The target is holo-[acyl-carrier-protein] synthase from Agrobacterium fabrum.

Target sequence: MIIGLGSDLIDIRRVEKSIERFGERFTHRCFTDIERAKSDGRKNRAASYAKRFAAKEACSKALGTGLANGVFWKDMGVVNLPGGKPTMILTNGAGARLAAMLPAGHRANIHLTITDDFPYAQAFVIIEALPVNG

Starting minibinder sequence: MTEEQKKETIKSLKLLAKMVRGIVEEHRKDPKFIRNLFKFFQEFARSKGISDKEIYEILAEQFKDDPEFHDFYNN

Here is the predicted structure of the unmutated complex.
């Protein structure tokens, strides 16, 4: 069953300015080690960060909390599955919120898409509850 | 997929299409955003074993009063 949907559209230039102004204070506060390693290795570094920023916003909306009630930026990390398909791993307060949304005997499956077309980056998140044995 | 599982899947997708309509209304000025949202819906529905014809029918019903729907869906 689908238990959450979220979307976000962000101007890459806003994220670029935050990186320029605050540097590692911004990137370490908002992004996981995996996300920073991925983004810092990209030719278009700002777009990579912006897509991940949009993914976290979209995820927080799918959780129904926004970035509030113990749901923080680093608690929602973009990772890649084998084959390169992006998804999210939720930890700490975001992980706890996700667990609270699940019916008994269910596990979460997170569907993520991230794209950019300058000046915009966008993300969509679906949170699906699947039976543990199914 | 059982007939009952398919019915429940289609019921869920109709609810998701209603949520998609709400997002479309917020982003009318962003046609690429809307097209990517439809592609995401299609990819998700296909992963559940729903045919392209059925996917179109679900979205077309939700957007039956929207003259821009076919521009978004087909591009």
């Amino acid at each position: 069953m689908i238990i959450g949907l979220g979307s976000d559209l962000i101007d890459i230039r806003r994220v670029e300015k935050s990186i320029e102004r605050f540097g590692e204070r911004f990137t370490h506060r908002c992004f996981t080690d995996i996300e920073r390693a991925k983004s810092d290795g990209r030719k278009n570094r700002a777009a990579s960060y912006a897509k991940r920023f949009a993914a976290k916003e979209a995820c927080s909306k799918a959780l129904g909390t926004g970035l509030a009630n113990g749901v923080f930026w680093k608690d929602m990390g973009v990772v890649n599955l084998p084959g390169g398909k992006p998804t999210m791993i939720l930890t700490n307060g975001a992980g706890a919120r996700l667990a609270a949304m699940l019916p008994a005997g269910h596990r979460a499956n997170i569907h993520l898409t991230i794209t950019d077309d300058f000046p915009y980056a966008q993300a969509f998140v679906i949170i699906e509850a699947l039976p543990v044995n199914g | 997929m059982t007939e009952e599982q398919k019915k429940e899947t289609i019921k869920s997708l109709k609810l998701l299409a209603k949520m998609v309509r709400g997002i479309v209304e917020e982003h009318r000025k962003d046609p690429k955003f809307i097209r990517n949202l439809f592609k995401f819906f299609q990819e998700f529905a296909r992963s559940k074993g729903i045919s392209d014809k059925e996917i179109y029918e679900i979205l077309a019903e939700q957007f039956k009063d929207d003259p821009e729907f076919h521009d978004f869906y087909n591009n």

All structures and binding effects described here are computed, not measured.

The first variant of the starting design is F33W/K48Y. In the binder's second helix, Phe33 rests against the target's Leu9, Gln122 and Phe124, while Lys48 forms a salt bridge with the target's Glu128. When the pair is modeled, the complex is destabilized. No reliable binding arrangement emerges. The larger ring at 33 or the lost charge at 48 could be responsible, and the starting design remains the running best.

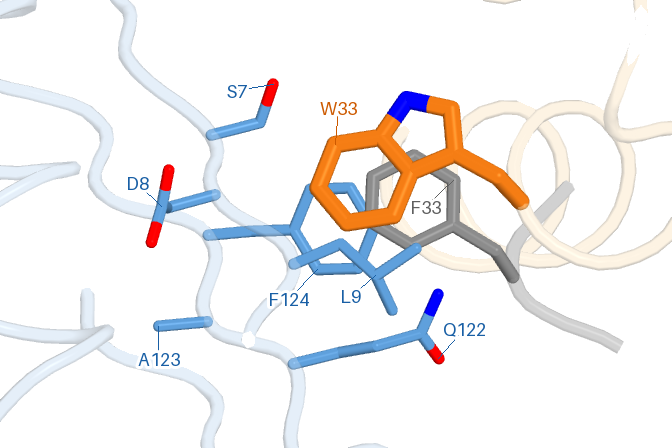
F33W beside target Leu9, Gln122 and Phe124, with the old side chain in gray, the new one in orange and target residues in blue. Dashes in these pictures mark polar contacts in a single prediction; the description keeps to bonds found in a majority of the models.

The variant L16I/L37D alters both helices. Binder Leu16, in the first, touches target Ile2, Leu5 and Ile126, and Leu37, in the second, touches target Phe124. Taken together, the mutations appear binding-neutral in the prediction. Ile16 only grazes Leu5 and Ile126, Asp37 hydrogen-bonds to target Gln122, and the binder repositions. The new polar contact may offset lost nonpolar packing, but neither mutation is kept.

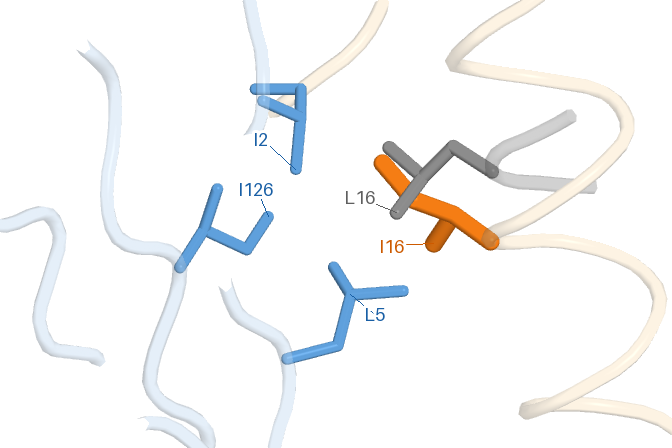
L16I with target Ile2, Leu5 and Ile126.

F40L changes a ring in the binder's second helix that lies across target His111, Thr113, Phe124 and Ile126. Benchmarked against the running best, the variant ranks lower for predicted binding. The model cannot place it with confidence. Leucine is still hydrophobic, so the loss suggests that this patch of the target's sheet needs the breadth of a flat ring. Phe40 stays.

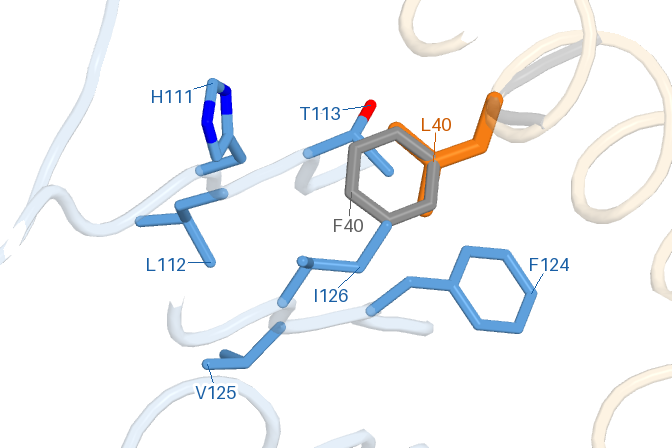
F40L, overlaid on the earlier pose, with target His111, Thr113, Phe124 and Ile126.

Next, L16I is made alone, replacing the binder leucine that meets target Ile2, Leu5 and Ile126. The computed verdict is neutral for binding. Ile16 retains only Ile2, while binder Phe40 picks up target Val125. The exact branching of this side chain seems to matter little, and the running best is unchanged.

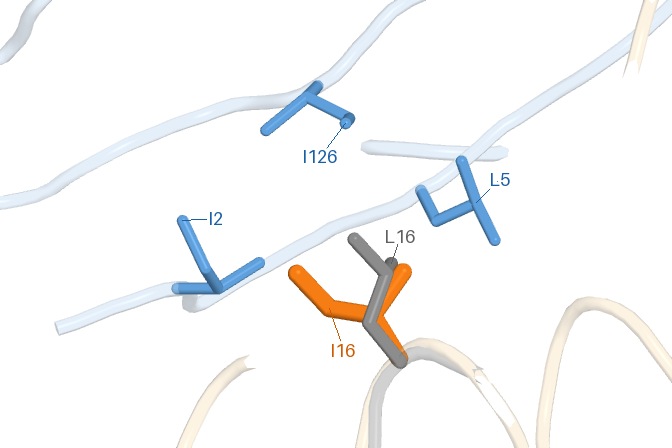
L16I near target Ile2, Leu5 and Ile126.

L37Q/F44L replaces two nonpolar residues of the second helix. Binder Leu37 touches target Phe124, and Phe44 reaches target Ile2, His111, Ile126 and Glu128. When both mutations are applied, contact with the target is expected to weaken. No dependable bound structure results, and the pair is dropped. Since position 37 accepted aspartate in an earlier pair, the missing ring at 44 is the likelier cause, though it is not isolated.

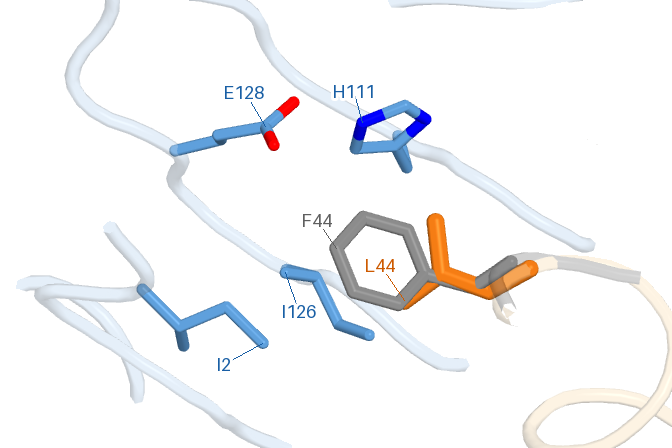
F44L with target Ile2, His111, Ile126 and Glu128.

In S12V/K48Q, the binder gives up Ser12, which sits against target Ile2 from the first helix, and Lys48, the partner of target Glu128. When this variant is modeled, the complex is destabilized. Its placement becomes uncertain, so it is set aside. Glutamine cannot sustain a salt bridge, but the branched valine might also fit poorly.

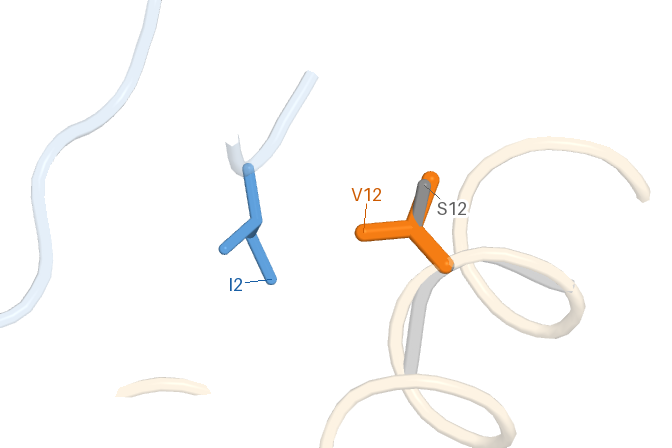
S12V, overlaid on the earlier pose, next to target Ile2.

V20Y/F40W enlarges two binder side chains. Val20, in the first helix, just brushes target Leu5, while Phe40 covers target His111, Thr113, Phe124 and Ile126. Taken as a pair, the mutations appear to disfavor predicted binding. The model finds no convincing fit, and both are discarded. Two larger rings may crowd the interface or the binder's own core.

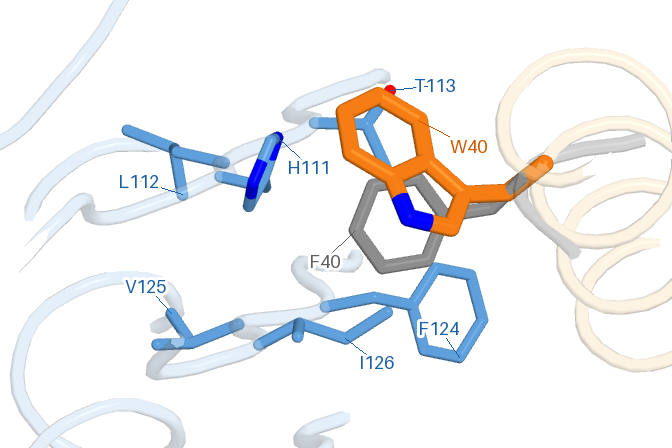
F40W, overlaid on the earlier pose, with target His111, Thr113, Phe124 and Ile126.

F40L/K48Q removes both the binder ring over target His111, Thr113, Phe124 and Ile126 and the charge facing target Glu128. Against the running best, the variant ranks lower for predicted binding. Again the docking is unreliable, and nothing is kept. F40L is already harmful alone, so this result says little about Lys48.

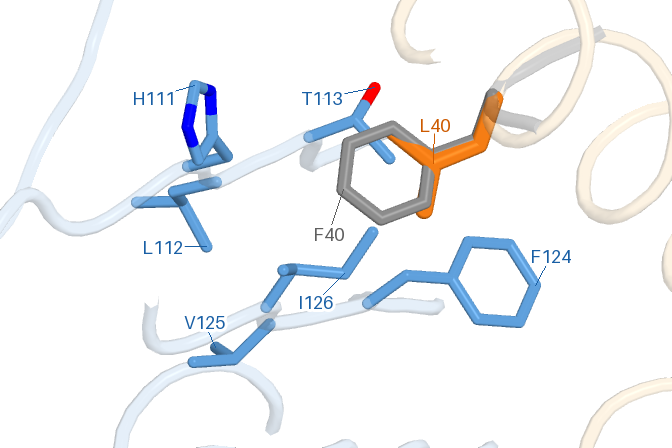
F40L, superimposed on the earlier pose, beside target His111, Thr113, Phe124 and Ile126.

F33D puts a short acid in place of the binder ring that touches target Leu9, Gln122 and Phe124. The mutation is predicted to be destabilizing for binding. It yields no trustworthy complex and is rejected. A carboxylate is costly to withdraw from water, and it probably cannot replace a ring against leucine and phenylalanine.

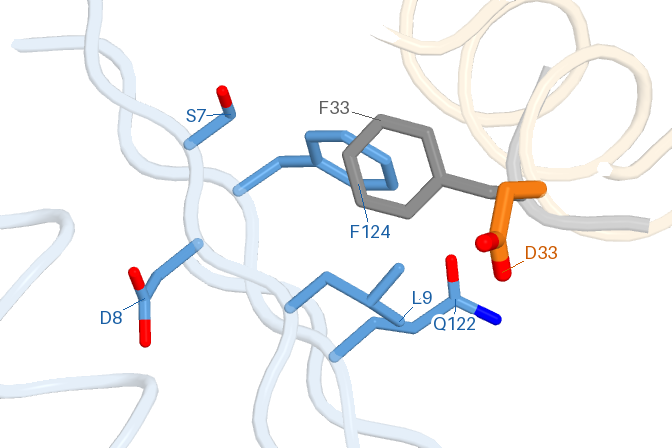
F33D with target Leu9, Gln122 and Phe124.

L16M offers a flexible, unbranched side chain where binder Leu16 meets target Ile2, Leu5 and Ile126. When it is applied, predicted binding should persist about unchanged. Met16 reaches all three residues. Leucine, isoleucine and methionine thus perform similarly, suggesting that a medium-sized nonpolar group suffices. Leu16 is retained.

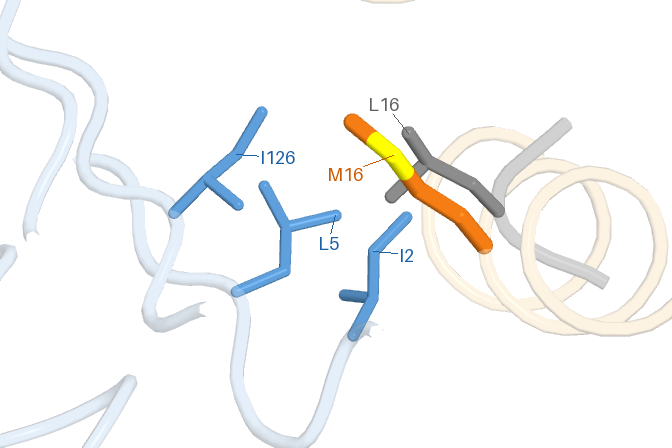
L16M against target Ile2, Leu5 and Ile126.

K32Q neutralizes a lysine early in the binder's second helix that lies against target Asp117 and forms a salt bridge with it. When K32Q is modeled, the stability of the complex is essentially unaffected. Gln32 makes no lasting contact with the target. The salt bridge apparently contributes little, perhaps because water competes for both charges. The starting design is still the running best.

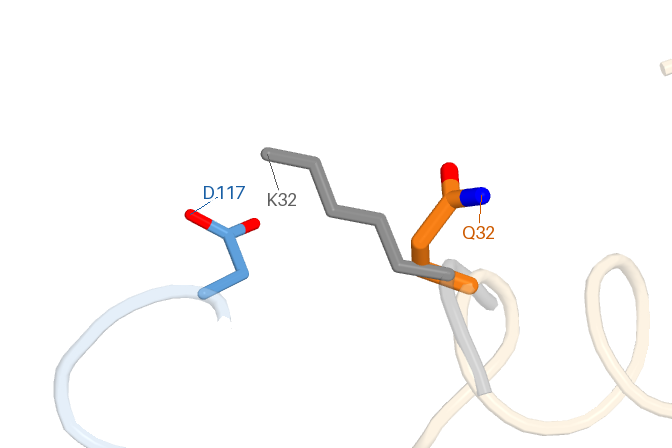
K32Q near target Asp117.

D30H changes the loop between the binder's first two helices, where Asp30 touches target Leu9. Taken on its own, it appears to favor predicted binding strongly. His30 settles against target Tyr120, and the binder adjusts its position. Binder Ile23 gains target Phe124 and Phe33 gains target Thr115, while Lys32 trades its salt bridge for a hydrogen bond to the backbone of target Asp116. Binder Leu16 and Ile23 lose target Ile2 and Leu5, respectively.

A largely uncharged ring plausibly suits leucine and tyrosine neighbors better than a carboxylate does, and removing the acid may also ease repulsion from target Asp117. The D30H variant becomes the running best.

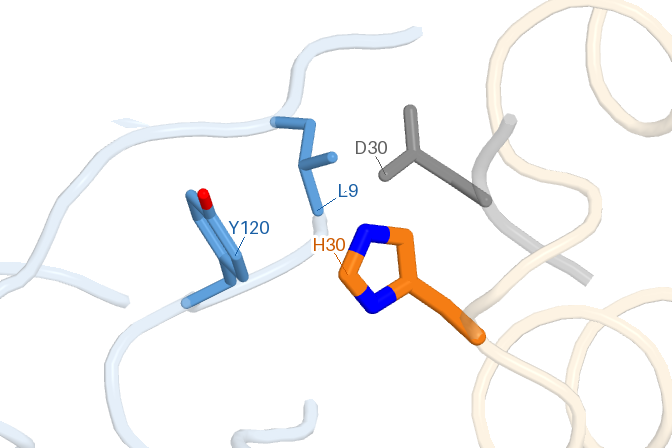
D30H with target Leu9 and Tyr120.

On this new background comes M19T/F44H. Binder Met19, in the first helix, touches target Leu5, and Phe44 spans target Ile2, His111, Ile126 and Glu128. Benchmarked against the running best, the variant ranks lower for predicted binding. Thr19 still reaches Leu5, but His44 holds only His111 and Ile126. Smaller, more polar side chains probably cover this surface less well, although the blame cannot be divided. Neither is kept.

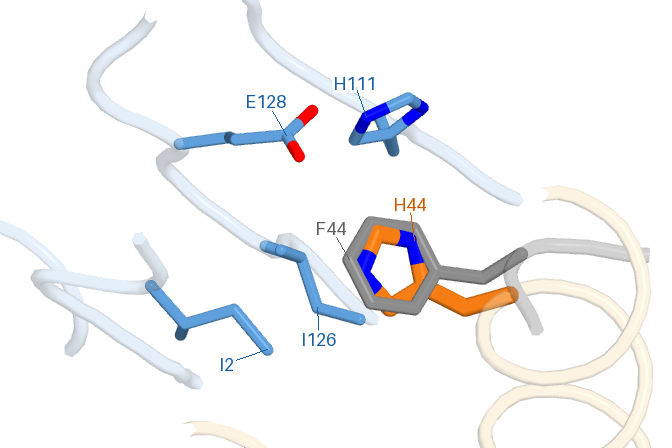
F44H with target Ile2, His111, Ile126 and Glu128.

L16R/L37V replaces binder Leu16, now against target Leu5, Phe124 and Ile126, and Leu37, also against Phe124. The computed verdict is strongly destabilizing for binding. The binder moves, with Arg16 lying along target Ile2 and Ile3 and hydrogen-bonding to their backbone, while Val37 keeps Phe124. Arginine's charge probably suits the original nonpolar patch poorly, though valine may contribute to the loss. The pair is rejected despite its new hydrogen bonds.

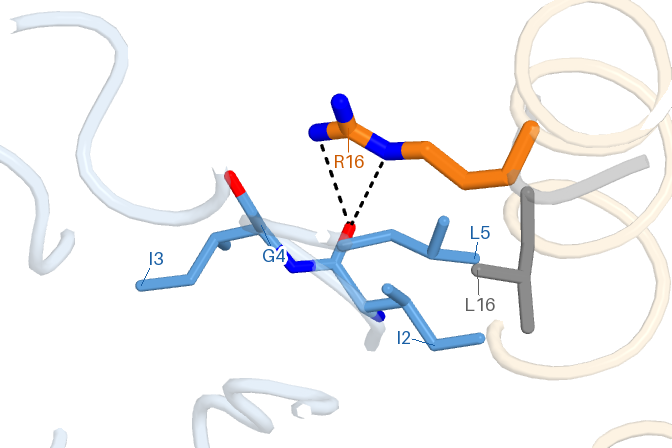
L16R near target Ile2, Ile3 and Leu5, with the old binder overlaid on the new pose.

F33H changes a binder residue that now touches target Leu9, Thr115, Asp116, Asp117, Tyr120 and Gln122, with a backbone hydrogen bond to the last. When it is applied, predicted binding should remain about the same. His33 contacts Leu9, Gln122 and Phe124 and hydrogen-bonds to Gln122. Set beside the earlier F33D result, this suggests that a flat ring is what matters and that some polarity is acceptable. Phe33 stays.

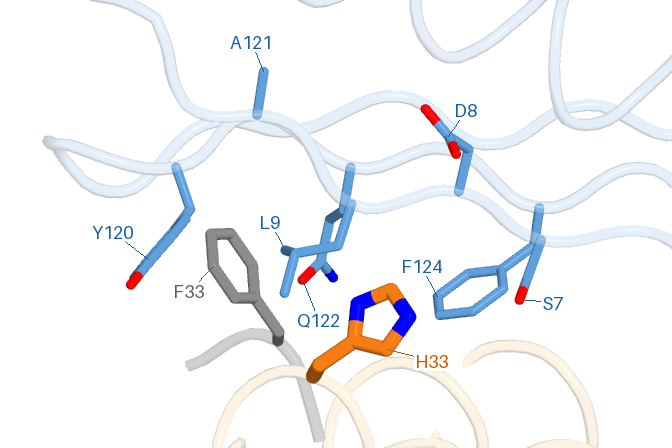
F33H with target Leu9, Gln122 and Phe124.

K32E/K48V replaces two binder lysines. Lys32 touches target Asp117 and bonds to the backbone of Asp116, while Lys48 pairs with target Glu128. When the variant is modeled, the complex is greatly destabilized. Glu32 brings a negative charge close to Asp117, and Val48 scarcely reaches Glu128. Repulsion at one site and a lost attraction at the other are both plausible causes, and the mutations are discarded.

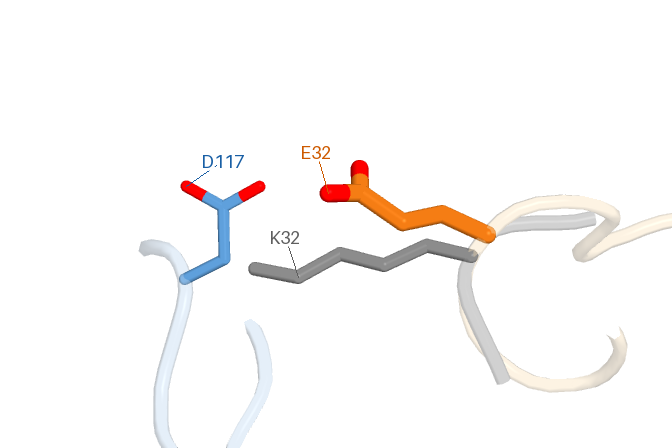
K32E beside target Asp117, with the old binder overlaid on the new pose.

F33S/F40Q exchanges two binder rings for polar groups. Phe33 touches target Leu9 and several residues from Thr115 to Gln122, and Phe40 covers target His111, Leu112, Thr113, Phe124 and Ile126. Together, the mutations appear to disfavor predicted binding strongly. Ser33 touches Leu9 and hydrogen-bonds to Gln122, while Gln40 keeps only Thr113 and Phe124. The polar bonds seem unable to repay the lost ring packing, and the D30H variant remains the running best.

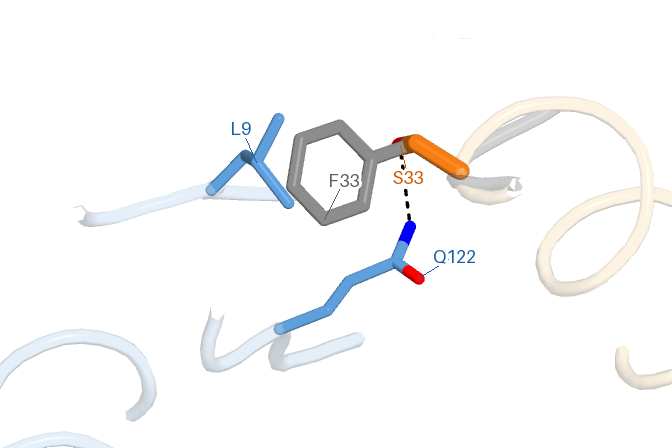
F33S with target Leu9 and Gln122, the old binder overlaid on the new pose.

K32L makes binder position 32 nonpolar, removing the lysine that contacts target Asp117 and the backbone of Asp116. Compared with the running best, the variant ranks higher for predicted binding. Leu32 leans on Asp117 without the hydrogen bond. Binder Leu16, Ile23 and His30 gain target Ile2, Leu5 and Leu9, respectively, but these contacts also appear in poorer variants and do not explain the gain. Leucine may offer helix stability and a contact that glutamine did not maintain, without glutamate's repulsion. K32L is carried forward with D30H.

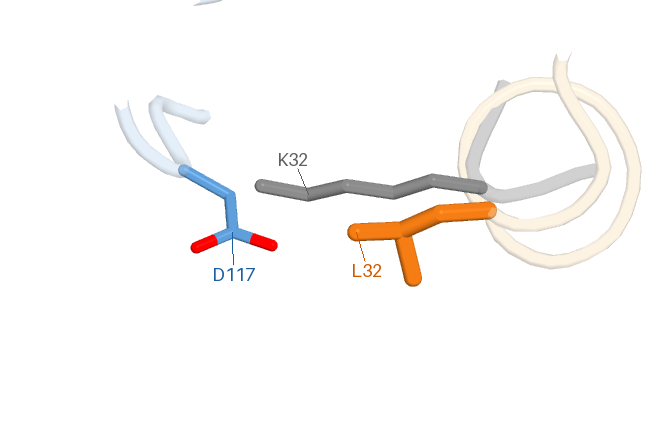
K32L next to target Asp117, with the old binder overlaid on the new pose.

S12D/L15K adds opposite charges to the binder's first helix. Ser12 now only skims target Ile2, and Leu15 has no persistent target contact. The predicted verdict is stabilizing for binding. Asp12 touches target Met1, while Lys15 stays clear of the target. The contacts explain little, and neither mutation can be credited alone, though an acid and a base three residues apart could steady the helix. Both are kept.

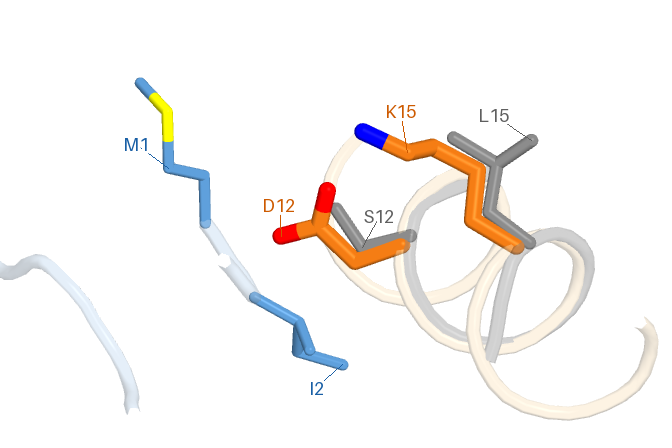
S12D/L15K with target Met1 and Ile2.

The best design overall is S12D/L15K/D30H/K32L, whose predicted binding is far better than that of the starting design and whose interface is modeled with confidence.

Final sequence: MTEEQKKETIKDLKKLAKMVRGIVEEHRKHPLFIRNLFKFFQEFARSKGISDKEIYEILAEQFKDDPEFHDFYNN

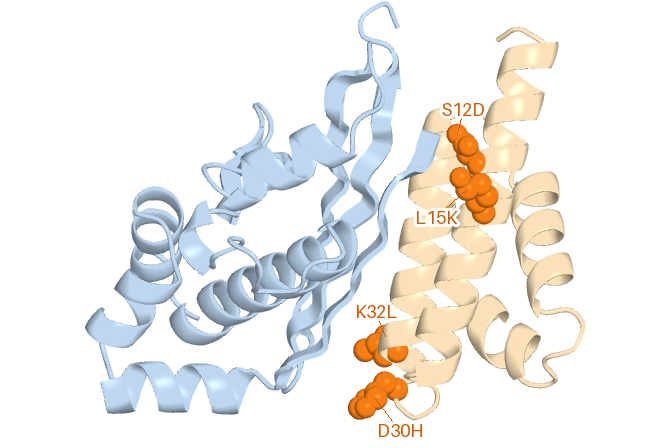
The final complex, with the target in pale blue, the binder in pale orange and the side chains that differ from the start as orange spheres.

The predictions favor a binder that covers the target's largely nonpolar strands with rings and medium-sized hydrophobic side chains. Binder Phe40, over target His111, Thr113, Phe124 and Ile126, is a clear requirement, since even leucine falls short. Position 33 favors phenylalanine or histidine against target Leu9, Gln122 and Phe124. Phe44 and the salt bridge from Lys48 to target Glu128 are prudent to retain, although both were changed only alongside other mutations. Position 16 accepts leucine, isoleucine or methionine near target Ile2, Leu5 and Ile126, with binder Met19, Ile23, Asn36 and Leu37 completing the surface.

The largest predicted gain comes from histidine at binder position 30, beside target Leu9 and Tyr120. Leucine at 32 and the Asp12/Lys15 pair add to it. The predictions argue against acids at 30 and 33 and, less directly, against an acid at 32, arginine at 16 and added bulk at 20 and 40 together. Above all, they discourage trading broad nonpolar contact for a few hydrogen bonds.